# Single replacements in a minibinder against an HTH hxlR-type protein

The target was an HTH hxlR-type domain-containing protein from Bacillota.

Target sequence: MEESKQIQCPVTEALKILGGKWRIPILWKLAEEPLRYNELKRRLAGITNIMLTRSLRELEQYRLVERIQHETVPPNVEYLLAEDGKKLIPALNLIKEWGIEVIEEYPFSDKN

Starting binder: RTRAIGQKLLDIFRQNGHLTDNEIENVFNKYMDDDDDDAVDALDQVLAAVDAAEAAGHDSASSQDILDLLQALIAADDQ

Predicted starting complex, target first:
């Protein structure tokens, strides 16, 4: 059975968007509340400025995260989930539950 | 604070001919504080330019884009 390369699986496309070590953890922290850059960094143990910034840029490009500059006093910038990012949270929670079960049953992590 | 970041990165770029991730991280760790939203934007712009330069094979156009950005960061202070 021959398949056209023009047909793409939506799950495969979603995995490309959610790839990397930090994109999902970032989405998770922003699901709790909007956060400023350095507070988000503090909540993600081990993340560097470079990793956080690249991940946020990608998440913004995918329209999962928004950067908003409040024009209050004082002005400040926060990151928050965009609508499409909020839609992913229930799915991420299901993946989390599955991951917890796999880790408890098979404590060795795959290096790859 | 963006001026200091831009100047330090410019100094490094002039010395080494490029900006490594480690050098960028060290500068921003040293000069960025909790209230520096402009520094966060500067980091995003610097990484975008460095990533573009890597994708272009560090050609002269991508190097000029980095220089232009660093000079803009220096000038963006309220001067």
């Amino acid at each position: 059975m021959e398949e056209s390369k023009q047909i793409q699986c939506p799950v495969t496309e979603a995995l490309k968007i959610l790839g990397g070590k930090w994109r999902i953890p970032i989405l998770w922290k922003l699901a709790e509340e909007p956060l400023r850059y350095n507070e988000l960094k503090r909540r993600l143990a081990g993340i560097t400025n470079i990793m956080l910034t690249r991940s946020l840029r990608e998440l913004e490009q995918y329209r999962l995260v928004e950067r908003i500059q409040h024009e209050t006093v004082p002005p400040n910038v926060e990151y928050l989930l965009a609508e499409d990012g909020k839609k992913l949270i229930p799915a991420l929670n299901l993946i989390k539950e599955w991951g917890i079960e796999v880790i408890e049953e098979y404590p060795f992590s795959d290096k790859n | 604070r963006t001026r200091a970041i831009g100047q330090k990165l410019l100094d490094i770029f002039r010395q080494n001919g490029h900006l490594t991730d480690n050098e960028i991280e060290n500068v921003f760790n040293k000069y960025m504080d909790d209230d520096d939203d402009d520094a966060v934007d500067a980091l995003d712009q610097v990484l975008a330019a460095v990533d573009a330069a890597e994708a272009a094979g560090h050609d002269s156009a991508s190097s000029q884009d980095i220089l232009d950005l660093l000079q803009a960061l220096i000038a963006a202070d309220d001067q």

All structures and effects on binding described here were predicted by computation, and none was measured.

## V to P at position 40

Replacing V with P at position 40 seemed to leave predicted affinity where it was. Both residues packed against target Y37 from the binder's third helix, where proline was perhaps tolerated because the site lies near the helix's start. The starting design remained the parent, the best design so far and the basis for the next mutant.

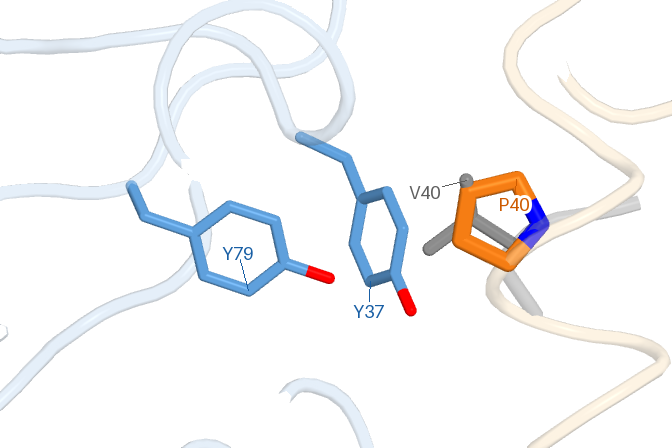
V to P at position 40 beside target Y37 and Y79, with the old side chain gray, the new one orange and target residues blue. These views use one predicted model apiece and draw its polar contacts as dashes; the description keeps to bonds found in a majority of the models.

## D to I at position 37

The binder was changed from D to I at position 37, with no change in predicted binding. In the third helix, D37 had formed a salt bridge with target R36 and a hydrogen bond to the backbone of target V77. Isoleucine lost both but lay against target P75, N76 and V77, so nonpolar contact may have compensated. D37 was retained.

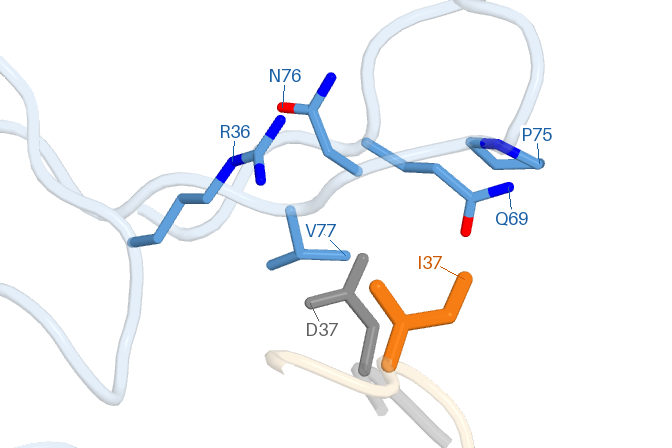
D to I at position 37, with target R36, Q69, P75, N76 and V77.

## F to K at position 28

With F to K at position 28, the mutant was predicted to bind far worse than the parent, and no reliable complex emerged. F28, in the second helix, had only grazed target N49, so its contacts did not explain the loss. The ring may instead have supported the binder's own fold.

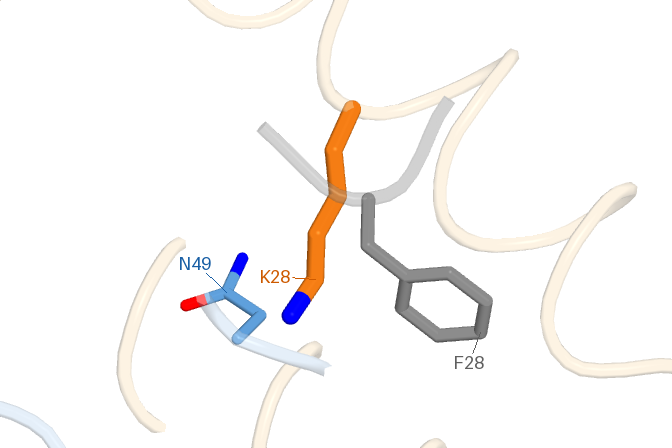
F to K at position 28, with target N49.

## D to I at position 21

For D to I at position 21, the predicted effect was neutral. Isoleucine preserved this second-helix site's packing against target I50, but the salt bridge to target R54 disappeared, as did the contact of binder L47 with that arginine. Both appeared dispensable here, although the replacement was not kept.

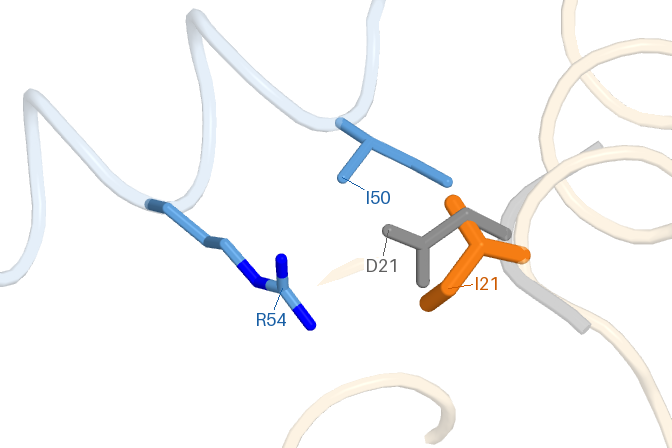
D to I at position 21, with target I50 and R54.

## L to R at position 47

Replacing L with R at position 47 appeared to lower predicted affinity sharply. From the third helix, L47 had nestled against target I50, T53 and R54, whereas the mutant could not be placed with confidence. A long, positive side chain probably suited neither this snug site nor the nearby target arginines.

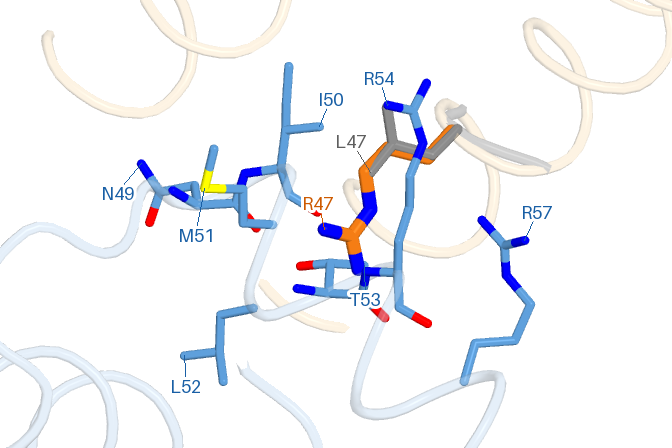
L to R at position 47, overlaid on the parent's pose, with target residues including I50, T53, R54 and R57.

## D to E at position 34

A change from D to E at position 34 made no difference to modelled binding and was set aside. In the binder's loop, D34 had hydrogen-bonded to target N38 and paired with target R42. The longer glutamate showed only a backbone hydrogen bond with that asparagine, suggesting that the salt bridge was not essential.

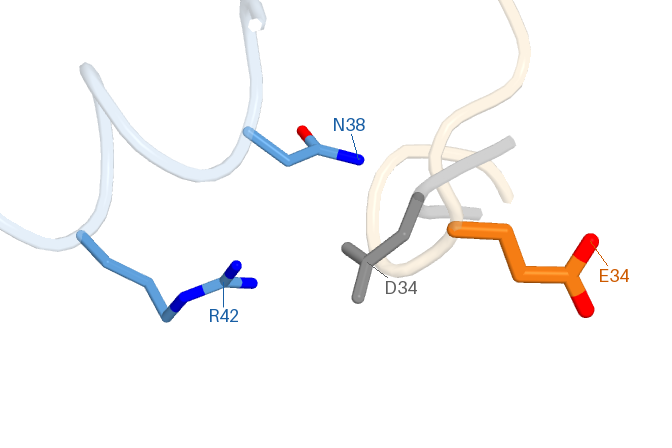
D to E at position 34, with target N38 and R42.

## M to Y at position 32

The mutant with M to Y at position 32 was expected to bind about as well as the parent. This loop residue shifted its packing from target Y37 to target N38, while binder F28 settled against target N49. The exchange seemed even, and M32 stayed.

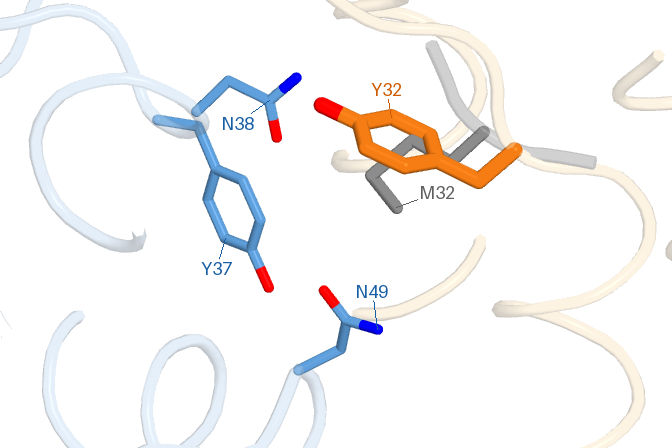
M to Y at position 32, with target Y37, N38 and N49.

## L to F at position 47

For L to F at position 47, the binding forecast was strongly negative, and the complex had no dependable pose. Phenylalanine is nonpolar like leucine, so charge alone could not account for this position's sensitivity. The space beside target I50, T53 and R54 probably required a smaller side chain.

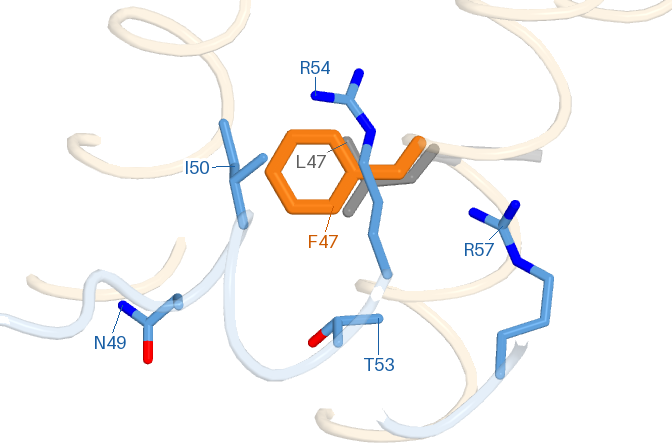
L to F at position 47, overlaid on the parent's pose, with target N49, I50, T53, R54 and R57.

## D to N at position 36

Replacing D with N at position 36 appeared to raise predicted affinity, and this mutant became the parent. The loop aspartate had no stable target contact, and asparagine merely brushed target N38. Binder D35 gained contact with target R36, but had also done so in neutral mutants. The contacts thus left the gain unexplained, although removing one charge from a run of aspartates may have eased repulsion within the binder.

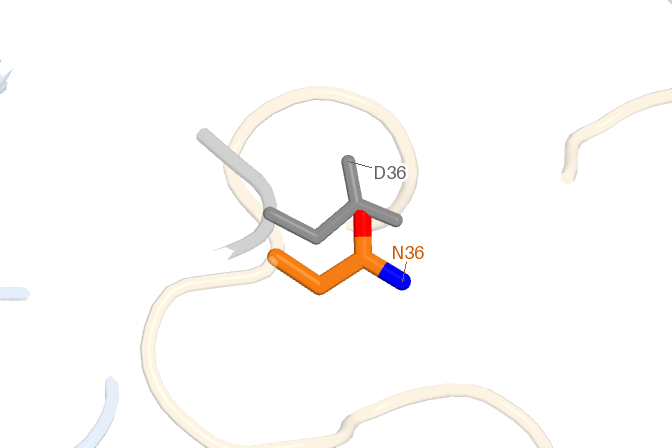
D to N at position 36, with no target residue near enough to draw.

## V to P at position 40, alongside N36

V to P at position 40 was introduced into the new parent, again with no change in predicted binding. Proline took over valine's packing against target Y37, while binder D35 lost its contact with target R36. V40 was retained.

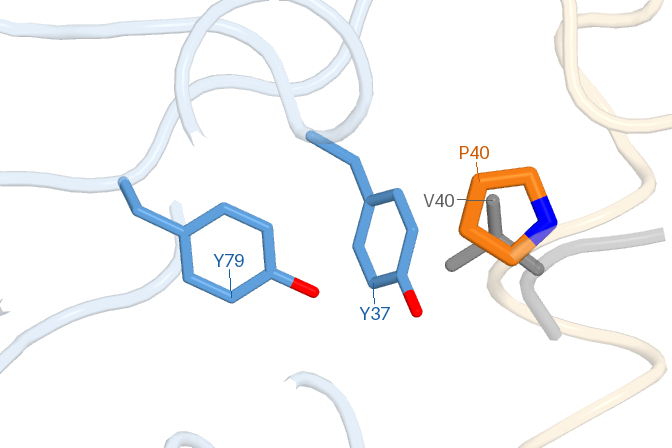
V to P at position 40, with target Y37 and Y79.

## R to S at position 1

With R to S at position 1, the mutant was predicted to bind better than the parent, which it replaced. Neither residue at the binder's N terminus touched the target consistently, so contacts offered no explanation. Losing a positive charge might have helped at a distance, since the target surface is rich in arginine.

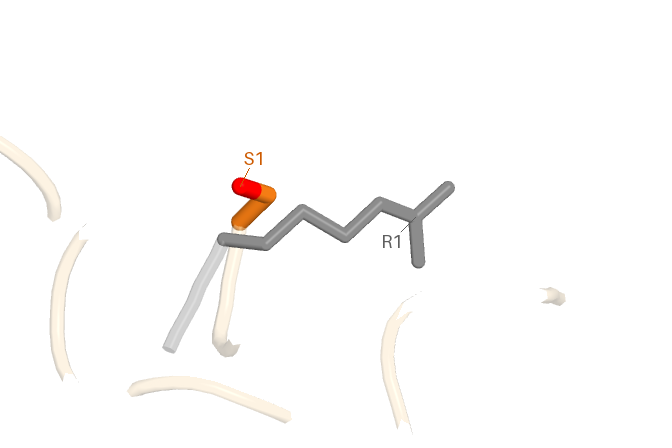
R to S at position 1, with no target residue near enough to draw.

## D to E at position 41

For D to E at position 41, the expected effect on binding was neutral. Both acids reached from the third helix to form a salt bridge with target R67. The extra methylene apparently added nothing, and the parent was unchanged.

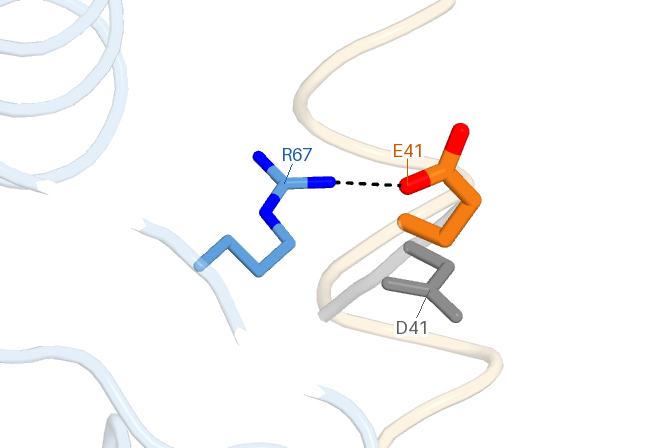
D to E at position 41, with target R67.

## D to L at position 51

Replacing D with L at position 51 seemed to lower predicted affinity. In the parent, this third-helix aspartate bridged target R54 and R57, whereas leucine made no lasting target contact. Binder D44 also lost a backbone hydrogen bond with target R57, and binder L47 its packing on target R54. An acid between the two arginines probably helped organize this patch, and D51 was kept.

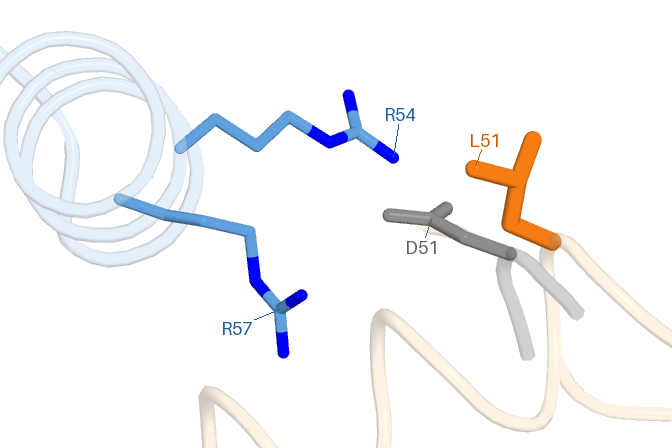
D to L at position 51, with target R54 and R57.

## D to E at position 35

The binder's loop was changed from D to E at position 35, and computed binding stayed level. The aspartate had formed a salt bridge with target R36, while glutamate found no regular partner. This pairing probably contributed little, and the parent was retained.

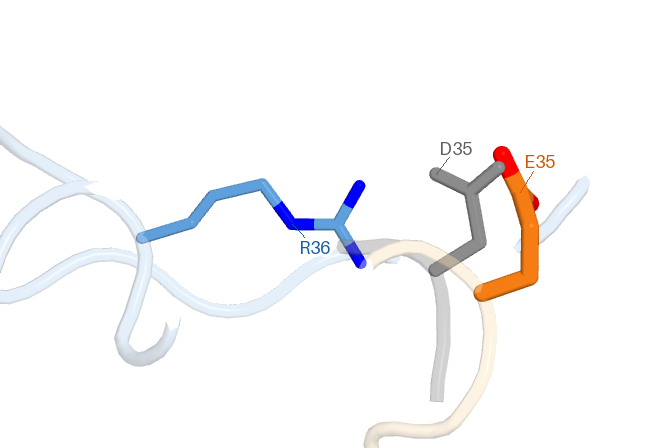
D to E at position 35, with target R36.

## L to E at position 43

The mutant with L to E at position 43 was expected to bind far worse than the parent, and yielded no trustworthy complex. L43 had rested on target N49 and T53, one helical turn from binder L47. Burying a carboxylate in this closely packed site was probably costly.

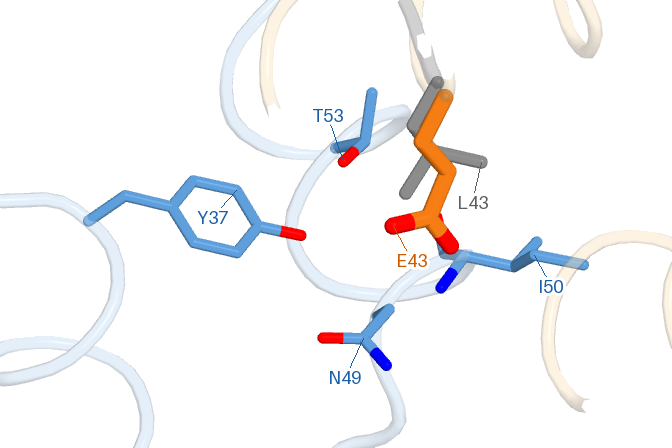
L to E at position 43, overlaid on the parent's pose, with target Y37, N49, I50 and T53.

## L to Y at position 43

For L to Y at position 43, the prediction was also strongly unfavorable, with no well-defined binding mode. The bulky ring may not have fitted against target N49 and T53. Together, the two mutants suggested a need for a nonpolar side chain of moderate size, and L43 stayed.

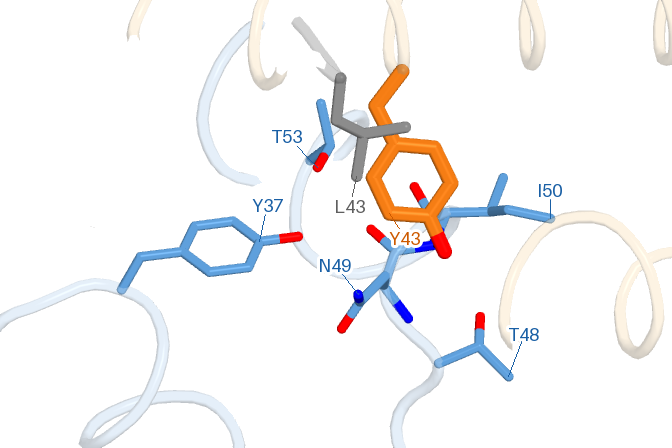
L to Y at position 43, with target Y37, T48, N49, I50 and T53.

## D to L at position 41

Replacing D with L at position 41 appeared to raise predicted affinity, giving a new parent. Leucine gave up the salt bridge to target R67 and packed against target Q69, P75 and V77. Binder N36 now touched target P74, and binder D37 gained a backbone-to-backbone hydrogen bond with target P75 and packing on target N76, although binder D44 lost its packing on target T53. The largely nonpolar strand and loop surface seemed to suit leucine better than either acid.

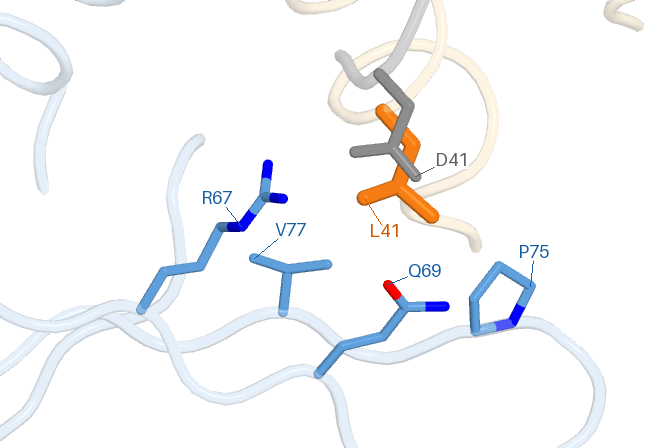
D to L at position 41, with target R67, Q69, P75 and V77.

## L to W at position 47

A change from L to W at position 47 brought a steep decline in predicted binding. Tryptophan touched target I50 and R57, but lost leucine's packing on target T53 and R54. Salt bridges from binder D21 and D51 to target R54, and from binder D44 to target R67, also vanished. As with arginine and phenylalanine, excess bulk was the likely cause, and L47 was kept.

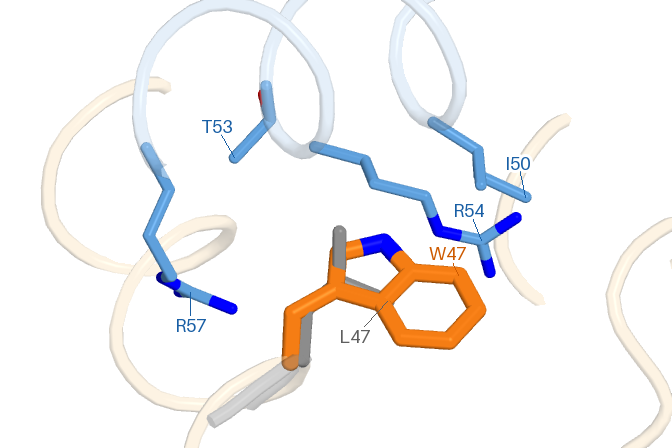
L to W at position 47, with target I50, T53, R54 and R57.

## D to N at position 44

With D to N at position 44, the mutant was predicted to match the parent and was not adopted. The third-helix aspartate had formed salt bridges with target R57 and R67, plus a backbone hydrogen bond with the former. Asparagine only skimmed target T53, R57, R67 and Y79. The contacts did not explain why these losses were tolerated.

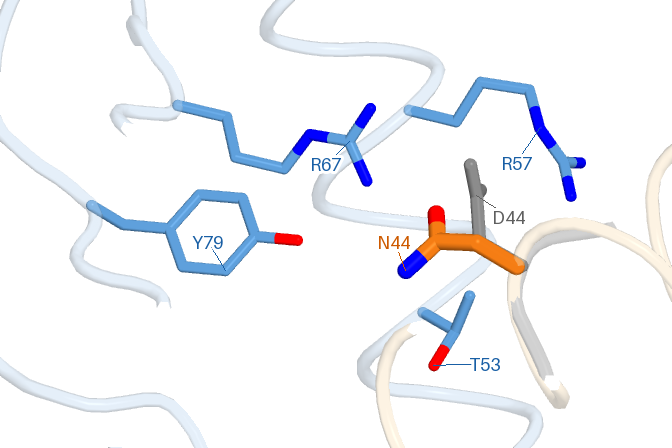
D to N at position 44, with target T53, R57, R67 and Y79.

## The final design and the target's preferences

The best design combined R to S at position 1, D to N at position 36 and D to L at position 41. It was predicted to bind far better than the starting design, with a confidently modelled interface.

Final binder: STRAIGQKLLDIFRQNGHLTDNEIENVFNKYMDDDNDDAVLALDQVLAAVDAAEAAGHDSASSQDILDLLQALIAADDQ

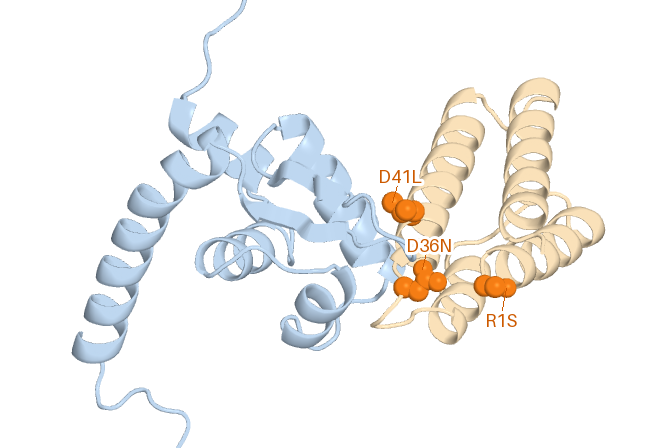
The final complex, with the target pale blue, the binder pale orange and side chains differing from the start as orange spheres.

The predictions favored leucines at binder positions 43 and 47, seated against target N49, I50, T53 and R54, and another at position 41 against target Q69, P75 and V77. They also favored F28, possibly for the fold, and an acid at position 51 between target R54 and R57. S1 and N36 were preferred to the original charged residues, for reasons the contacts left open. Binder I24, E25 and N29 met the target around N49 and I50, but were never varied.

Salt bridges from binder positions 21, 34, 35, 37 and 44 appeared individually dispensable, and positions 32 and 40 accepted the alternatives tried. The predictions argued chiefly against charged or aromatic side chains at positions 43 and 47, lysine at position 28, and a nonpolar replacement for the acid at position 51.